Side-chain changes in a minibinder against a Planctomycetia SAM-dependent methyltransferase

The starting design is a 93-residue minibinder that lays two helices against its target, a SAM-dependent methyltransferase from Planctomycetia.

Starting design: MSKKKYTPREKQIKKELLEQKIRKFKPDVKDFVIEVKDYLDDIERVKKKGYMTEDERLDLEYDRDRVPYDARDLAERSEQIKKMKKRVKEIMK

Target: MSRRSKKTSRENRTKESASATKLRIIGGSLGGRQIQYSGDQRTRPMKNRVREAMFNLVGPWVKNTYTIDLFAGTGAVGLESVSRGSIGATLIEKHFPTARIIQDNVRSLSLEDNVDVVSGDAFHWLDHRMVSEFQPPGGIPWSMFFCPPYDFYIERQQEMLRMINTMLGRSPQGSRVIIESDTRFSHDVLPEPELWDVREYAPAVLMVRRFET

Computed backbone of the complex, before any changes:
Amino acid sequence: MSRRSKKTSRENRTKESASATKLRIIGGSLGGRQIQYSGDQRTRPMKNRVREAMFNLVGPWVKNTYTIDLFAGTGAVGLESVSRGSIGATLIEKHFPTARIIQDNVRSLSLEDNVDVVSGDAFHWLDHRMVSEFQPPGGIPWSMFFCPPYDFYIERQQEMLRMINTMLGRSPQGSRVIIESDTRFSHDVLPEPELWDVREYAPAVLMVRRFET
Amino acid sequence: MSKKKYTPREKQIKKELLEQKIRKFKPDVKDFVIEVKDYLDDIERVKKKGYMTEDERLDLEYDRDRVPYDARDLAERSEQIKKMKKRVKEIMK
Repeated sequence: MSRRSKKTSRENRTKESASATKLRIIGGSLGGRQIQYSGDQRTRPMKNRVREAMFNLVGPWVKNTYTIDLFAGTGAVGLESVSRGSIGATLIEKHFPTARIIQDNVRSLSLEDNVDVVSGDAFHWLDHRMVSEFQPPGGIPWSMFFCPPYDFYIERQQEMLRMINTMLGRSPQGSRVIIESDTRFSHDVLPEPELWDVREYAPAVLMVRRFET
Repeated sequence: MSKKKYTPREKQIKKELLEQKIRKFKPDVKDFVIEVKDYLDDIERVKKKGYMTEDERLDLEYDRDRVPYDARDLAERSEQIKKMKKRVKEIMK
């Protein structure tokens, strides 16, 4: 993992000047708690309005699931899910300084037993580490969040579709998928397009896959 | 109040969360050993040839920053796993 993504991680180490700021867990058992992030332009957080809308829409569904935040960024989505009753989480972040900050926040919130932070490329993790190393509690559905940079759905669309399909195929019955994109990406290309509930919170679009019985 | 009464399901979940941490930890240690070895090899290569390219400088700076962080992180996780093992063992009694 870390060695095979070293060059990509090196390219992401380019520093940009940004104002430091804090994010807040919005609801759940940790509601009101603050978390830190770097303010790096490349890791700009999901707007508070969009994160709030996401969890107003999906918050009840994360209870008693295991969360996978595939493009964790600040970690706010994955940490919010645990606050709202997810039993644990794996947060994947490619940029190692950002992953370090996520780990510091996990410790600050006393979530070390429940949350794993993976410093690495989500596509590499999917292909090379997940099957052998990822073993969440059995019989527990997953809550899978796909919140990459919006350009991934356009410039790396086939890789994103492969990841979504692979994760769906590996997930237990009752698992949920949540996608954040912008208006350039159509749910028509997703597996079983009719199963997606699409909600627009411009410029963001949230796509939530309905649970199959 | 460090002890809590747990249902059989809650006990099993806590055990499985521990097992997941252990499964992730061992490969992370192996990756770190390789990371350190590669870093040391890169240093020796530059020393032997007597000059450093820009790409080599960037690689060495990356490893200089990352290796101490990964070492500290693994040490902390080792202690956390030890503590978690004790908690789970008590819960399962």

The binder's first helix runs from the target loop around Pro137, past the strand carrying Asp116, toward Arg129 and Glu133. Its second helix covers the target's Phe96 and Arg100 and reaches the acidic loop at Glu112 and Asp113. Both helices also meet the target's basic N-terminal stretch.

All structures and outcomes here are computed predictions, untested by experiment. Each variant makes one change to the incumbent, the best binder design so far, and is compared with it.

Problem: What does Lys24→Arg do in the binder's first helix?

Solution: It is expected to help, and the variant becomes the incumbent. Lysine lies against the target's Asp116 and Val118 and hydrogen-bonds to the Val117 backbone. Arginine keeps these contacts, touches Glu133 and adds a salt bridge to Asp116, which plausibly outweighs its closeness to the target's positive Arg129. The binder also shifts, so the gain may not be wholly local.

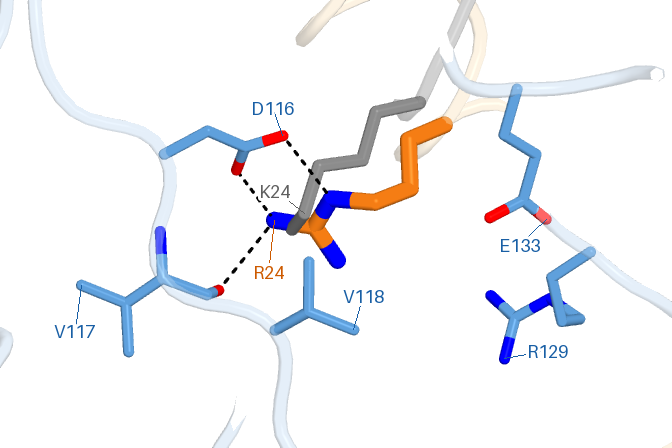
Lys24→Arg, with the old side chain gray, the new one orange, and target residues Asp116, Val117, Val118, Arg129 and Glu133 blue. Only one of the repeated predictions is pictured each time, with dashes for its possible hydrogen bonds; the description keeps to bonds found in a majority of the models.

Problem: How does Asp55→Gly fare in the second helix?

Solution: It is expected to hurt badly. The aspartate has no lasting contact with the target, yet the variant cannot be placed reliably. Contacts do not explain this, though flexible glycine may destabilize the helix.

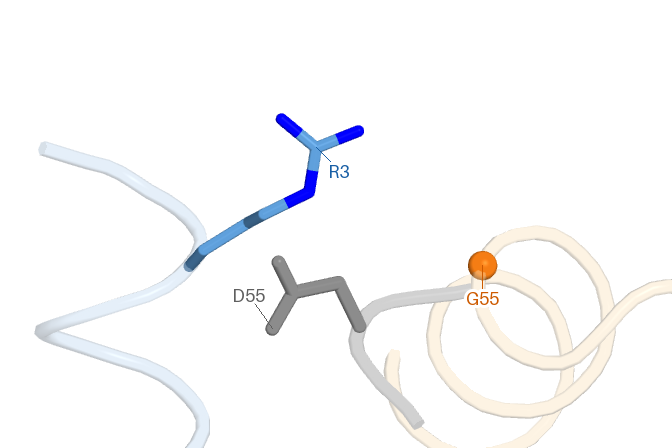
Asp55→Gly near the target's Arg3, with the variant overlaid on the earlier pose.

Problem: What follows from Arg23→Tyr in the first helix?

Solution: This change should hurt a great deal. Arginine rests against the target's Gln135 and hydrogen-bonds to it, whereas tyrosine leaves the binder's position uncertain. A rigid ring may be unable to reproduce the reach of a long, flexible hydrogen-bond donor.

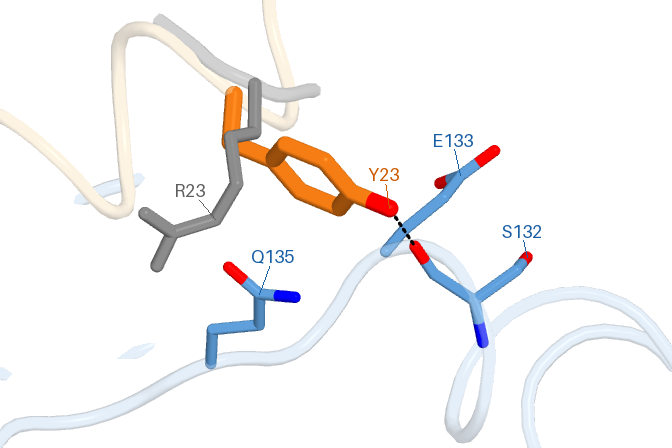
Arg23→Tyr beside the target's Ser132, Glu133 and Gln135.

Problem: What is the effect of Gln80→His in the second helix?

Solution: Histidine is expected to help and is carried forward. In the incumbent, glutamine has lost its starting contacts with the target's acidic loop. Histidine restores them, leaning on Glu112 and hydrogen-bonding to Asp113, perhaps because its ring holds a donor in place. The pose shifts too: binder Gln20 regains a hydrogen bond to target Asp116, while binder Lys14 lets go of the loop.

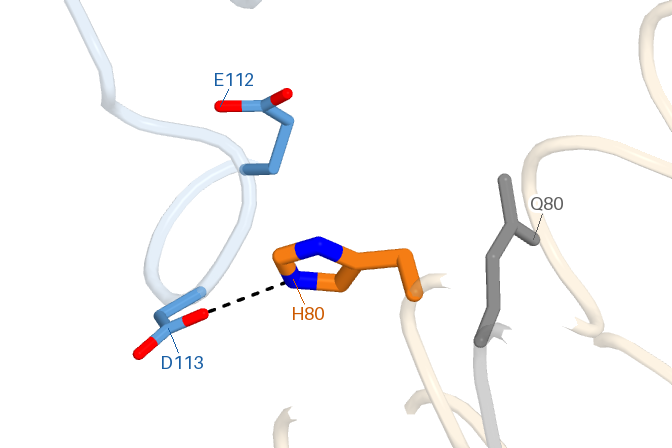
Gln80→His at the target's Glu112 and Asp113, with the old binder overlaid on the new pose.

Problem: How does Asp70→Trp compare, also in the second helix?

Solution: It is predicted to hurt severely. Aspartate only grazes the target's Phe96, and with tryptophan no dependable arrangement emerges. An aromatic neighbor does not guarantee stacking, and there may be no room for so large a ring.

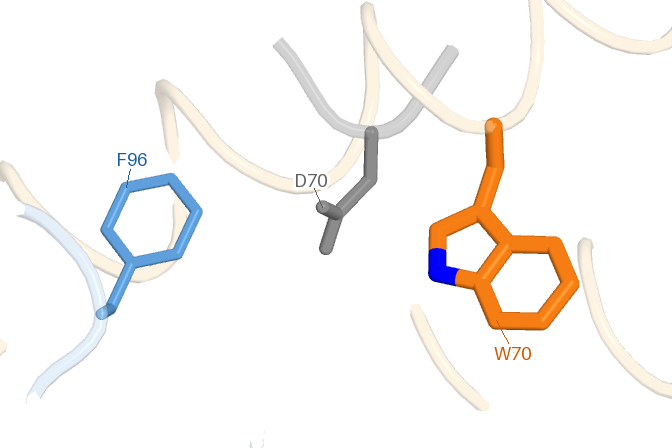
Asp70→Trp near the target's Phe96, with the variant overlaid on the earlier pose.

Problem: What happens one position earlier, with Tyr69→His?

Solution: Expect it to hurt greatly. Tyrosine lies against the target's Phe96 and Arg100. Histidine keeps Phe96 but trades Arg100 for Ala99 and a hydrogen bond to Ser119 as the binder moves. The larger ring probably covers this patch better, and the new bond does not appear to compensate.

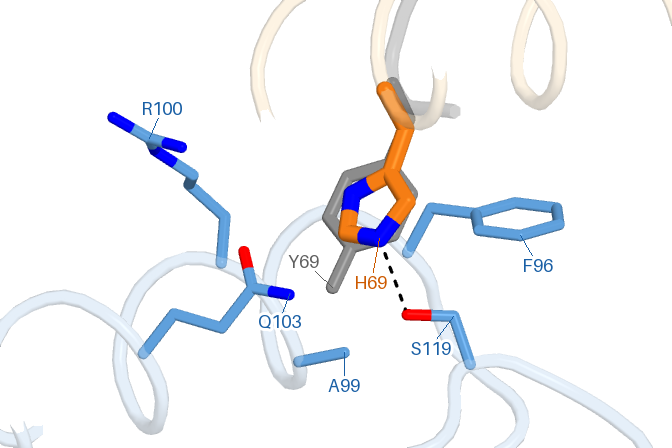
Tyr69→His among the target's Phe96, Ala99, Arg100 and Ser119, with the old binder overlaid on the new pose.

Problem: What does Asp38→Tyr do in the first helix?

Solution: Tyrosine is expected to hurt sharply. The aspartate pairs with the target's Arg3 in the starting design but has no stable partner in the incumbent. The variant finds no convincing placement, which the contacts leave unexplained.

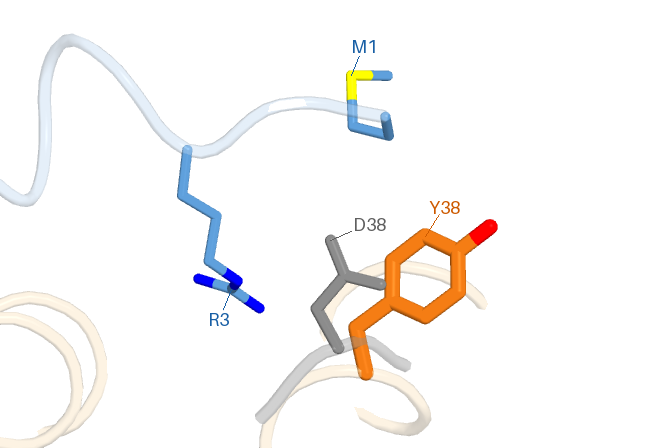
Asp38→Tyr near the target's Met1 and Arg3, with the variant overlaid on the earlier pose.

Problem: How does the design respond to Lys21→Gln in the first helix?

Solution: The change is expected to hurt badly. Lysine hydrogen-bonds to the target backbone at Glu112 and Val115, touches Asp113 and forms a salt bridge with Asp116. Glutamine merely rests against Asp116. This cluster of oxygen atoms seems to favor a positive charge over a neutral amide.

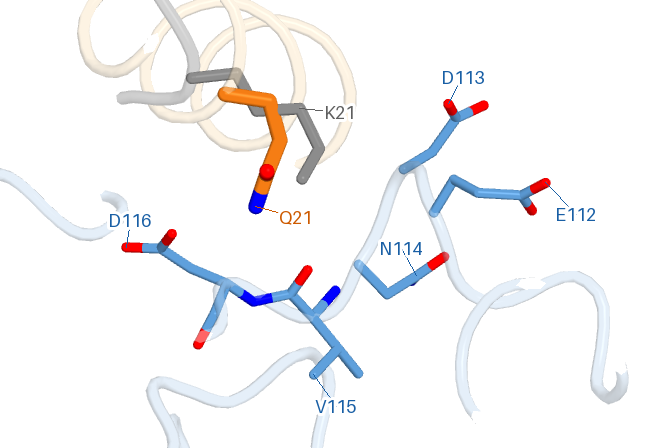
Lys21→Gln beside the target segment from Glu112 to Asp116.

Problem: What comes of Arg24→Trp in the first helix?

Solution: It should hurt heavily. Arginine holds the target's Asp116 by a salt bridge and the Val117 backbone by a hydrogen bond. With tryptophan, the prediction settles on no clear binding mode. Lost charge and added bulk could both contribute.

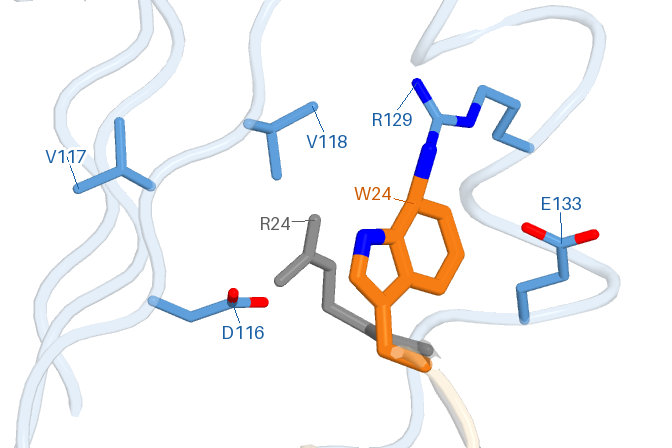
Arg24→Trp with the target's Asp116, Val117, Val118, Arg129 and Glu133.

Problem: How does Met84→Phe fare in the second helix?

Solution: Phenylalanine is expected to help, giving a new incumbent. Both side chains sit against the target's Asp113, so the local contacts reveal little, though a stiffer ring may seat the helix better. Elsewhere, binder Ile13 reaches target Ile140, binder Asp31 pairs with target Arg129, and binder Arg66 hydrogen-bonds to the target's Ser119 backbone.

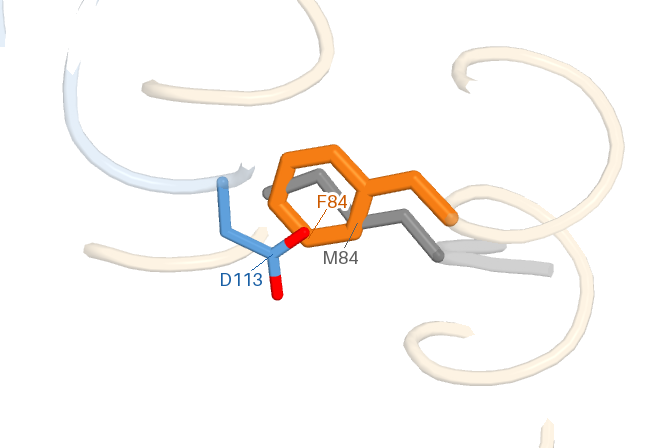
Met84→Phe next to the target's Asp113.

Problem: What is the effect of Arg24→Gly in the first helix?

Solution: It is expected to hurt. Arginine's bonds to the target's Asp116 and Val117 disappear, and glycine only brushes Arg129. A new salt bridge from binder Asp73 to target Arg107 apparently cannot replace that hold on the strand.

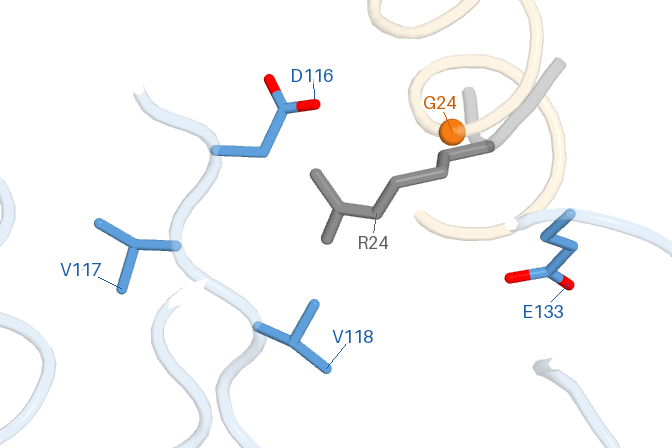
Arg24→Gly with the target's Asp116, Val117, Val118 and Glu133.

Problem: What happens with Arg45→Lys, late in the first helix?

Solution: The prediction is essentially unchanged, and the incumbent stays. Neither residue engages the target consistently, and the swap preserves the positive charge.

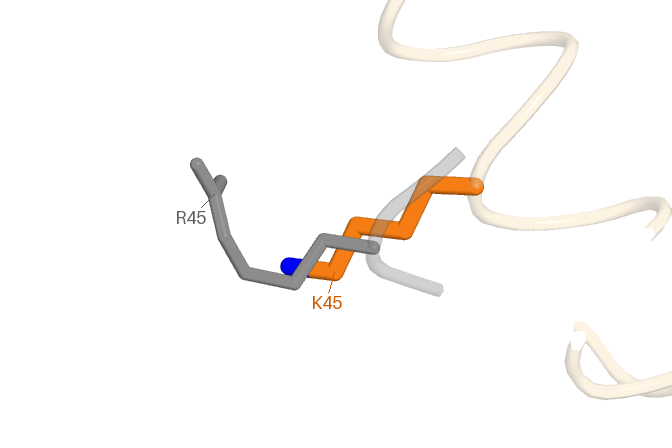
Arg45→Lys, with no target residue near enough to draw.

Problem: What does Ser78→Ala do in the second helix?

Solution: It is expected to be neutral and is not kept. Alanine generally suits helices, but like the serine it makes no sustained contact with the target.

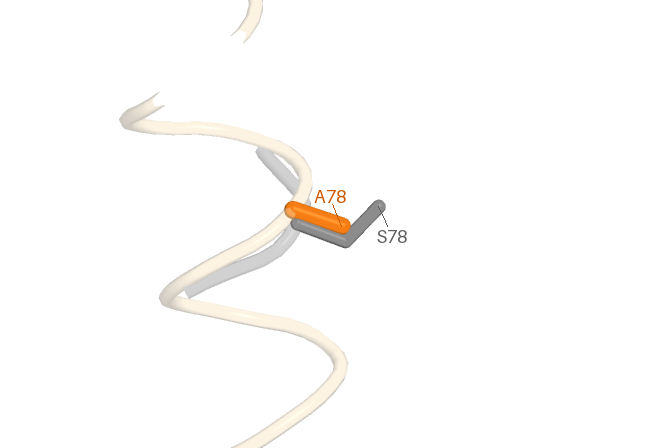
Ser78→Ala, with no target residue within drawing range.

Problem: How does Lys21→Ala compare in the first helix?

Solution: Alanine is expected to hurt. It loses lysine's salt bridge to the target's Asp116 and the backbone hydrogen bonds, and makes no firm contact of its own. Binder Arg24 gains a salt bridge to target Glu133, which may soften the loss. As with glutamine, the result suggests a need for a long, positive side chain.

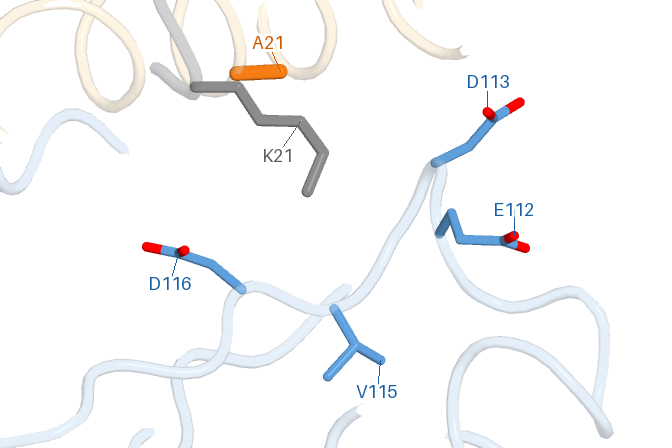
Lys21→Ala beside the target's Glu112, Asp113, Val115 and Asp116.

Problem: What follows from Pro27→Ala in the first helix?

Solution: It should neither help nor hurt, so proline remains. Both residues touch the target's Glu133. Proline often bends a helix, but either small side chain seems adequate here.

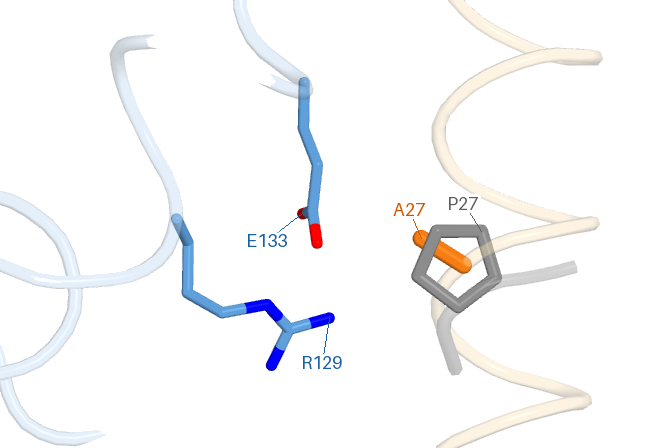
Pro27→Ala near the target's Arg129 and Glu133.

Problem: What comes of Gln20→Thr in the first helix?

Solution: This change is expected to hurt. Glutamine hydrogen-bonds to the target's Tyr66, Asp116 and Gln135 backbone. Threonine keeps only the backbone bond, probably because it is too short to span these partners.

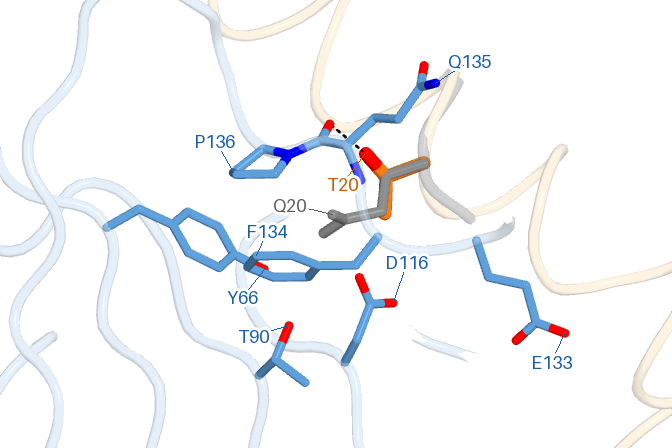
Gln20→Thr among target residues including Tyr66, Asp116 and Gln135.

Problem: How does the design respond to Arg24→Glu in the first helix?

Solution: Reversing the charge is expected to hurt severely. Glutamate still touches the target's Asp116 but loses arginine's salt bridge there and the hydrogen bond to Val117. It pairs with the target's Arg129 while sitting close to the negative Glu133, and binder Gln20 loses its bonds to Tyr66 and Asp116. The site's acidic residues appear to matter more than its arginine.

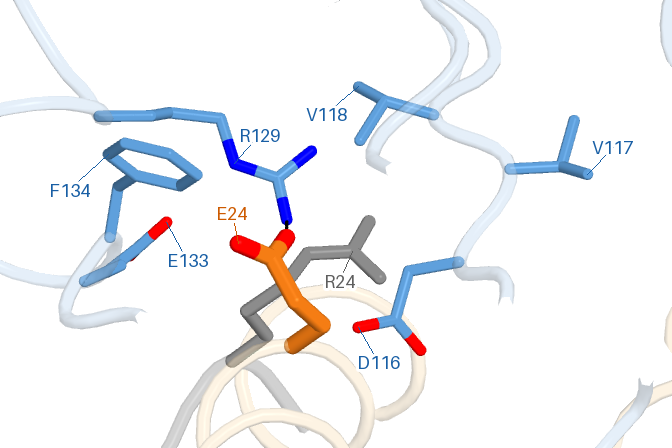
Arg24→Glu with the target's Asp116, Val117, Arg129 and Glu133.

The best design overall carries Lys24→Arg, Gln80→His and Met84→Phe. It is predicted to be far better than the start, and its interface is modelled with confidence.

Final design: MSKKKYTPREKQIKKELLEQKIRRFKPDVKDFVIEVKDYLDDIERVKKKGYMTEDERLDLEYDRDRVPYDARDLAERSEHIKKFKKRVKEIMK

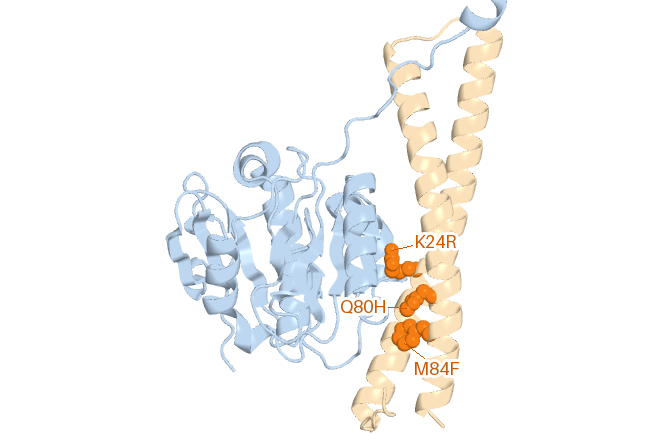
The final complex, with the target pale blue, the binder pale orange and the side chains that differ from the start as orange spheres.

Against this target, the predictions favor positive charge and hydrogen-bond donors facing the stretch from Glu112 to Val117. On the binder's first helix, that means lysine at 21 and arginine at 24, flanked by the long polar side chains of Gln20 and Arg23, which reach the target's Gln135. On the second helix, they favor histidine at 80 and phenylalanine at 84 against the target's Asp113, and tyrosine at 69 across its Phe96 and Arg100.

The predictions disfavor removing the charge at binder positions 21 or 24, reversing it at 24, shortening the side chains at 20 or 69, and placing tyrosine at 23. Mild swaps at 27, 45 and 78 appear tolerated. Having little contact does not make a position free, however: tyrosine at 38, glycine at 55 and tryptophan at 70 each replace an aspartate that hardly meets the target, and each is expected to hurt greatly.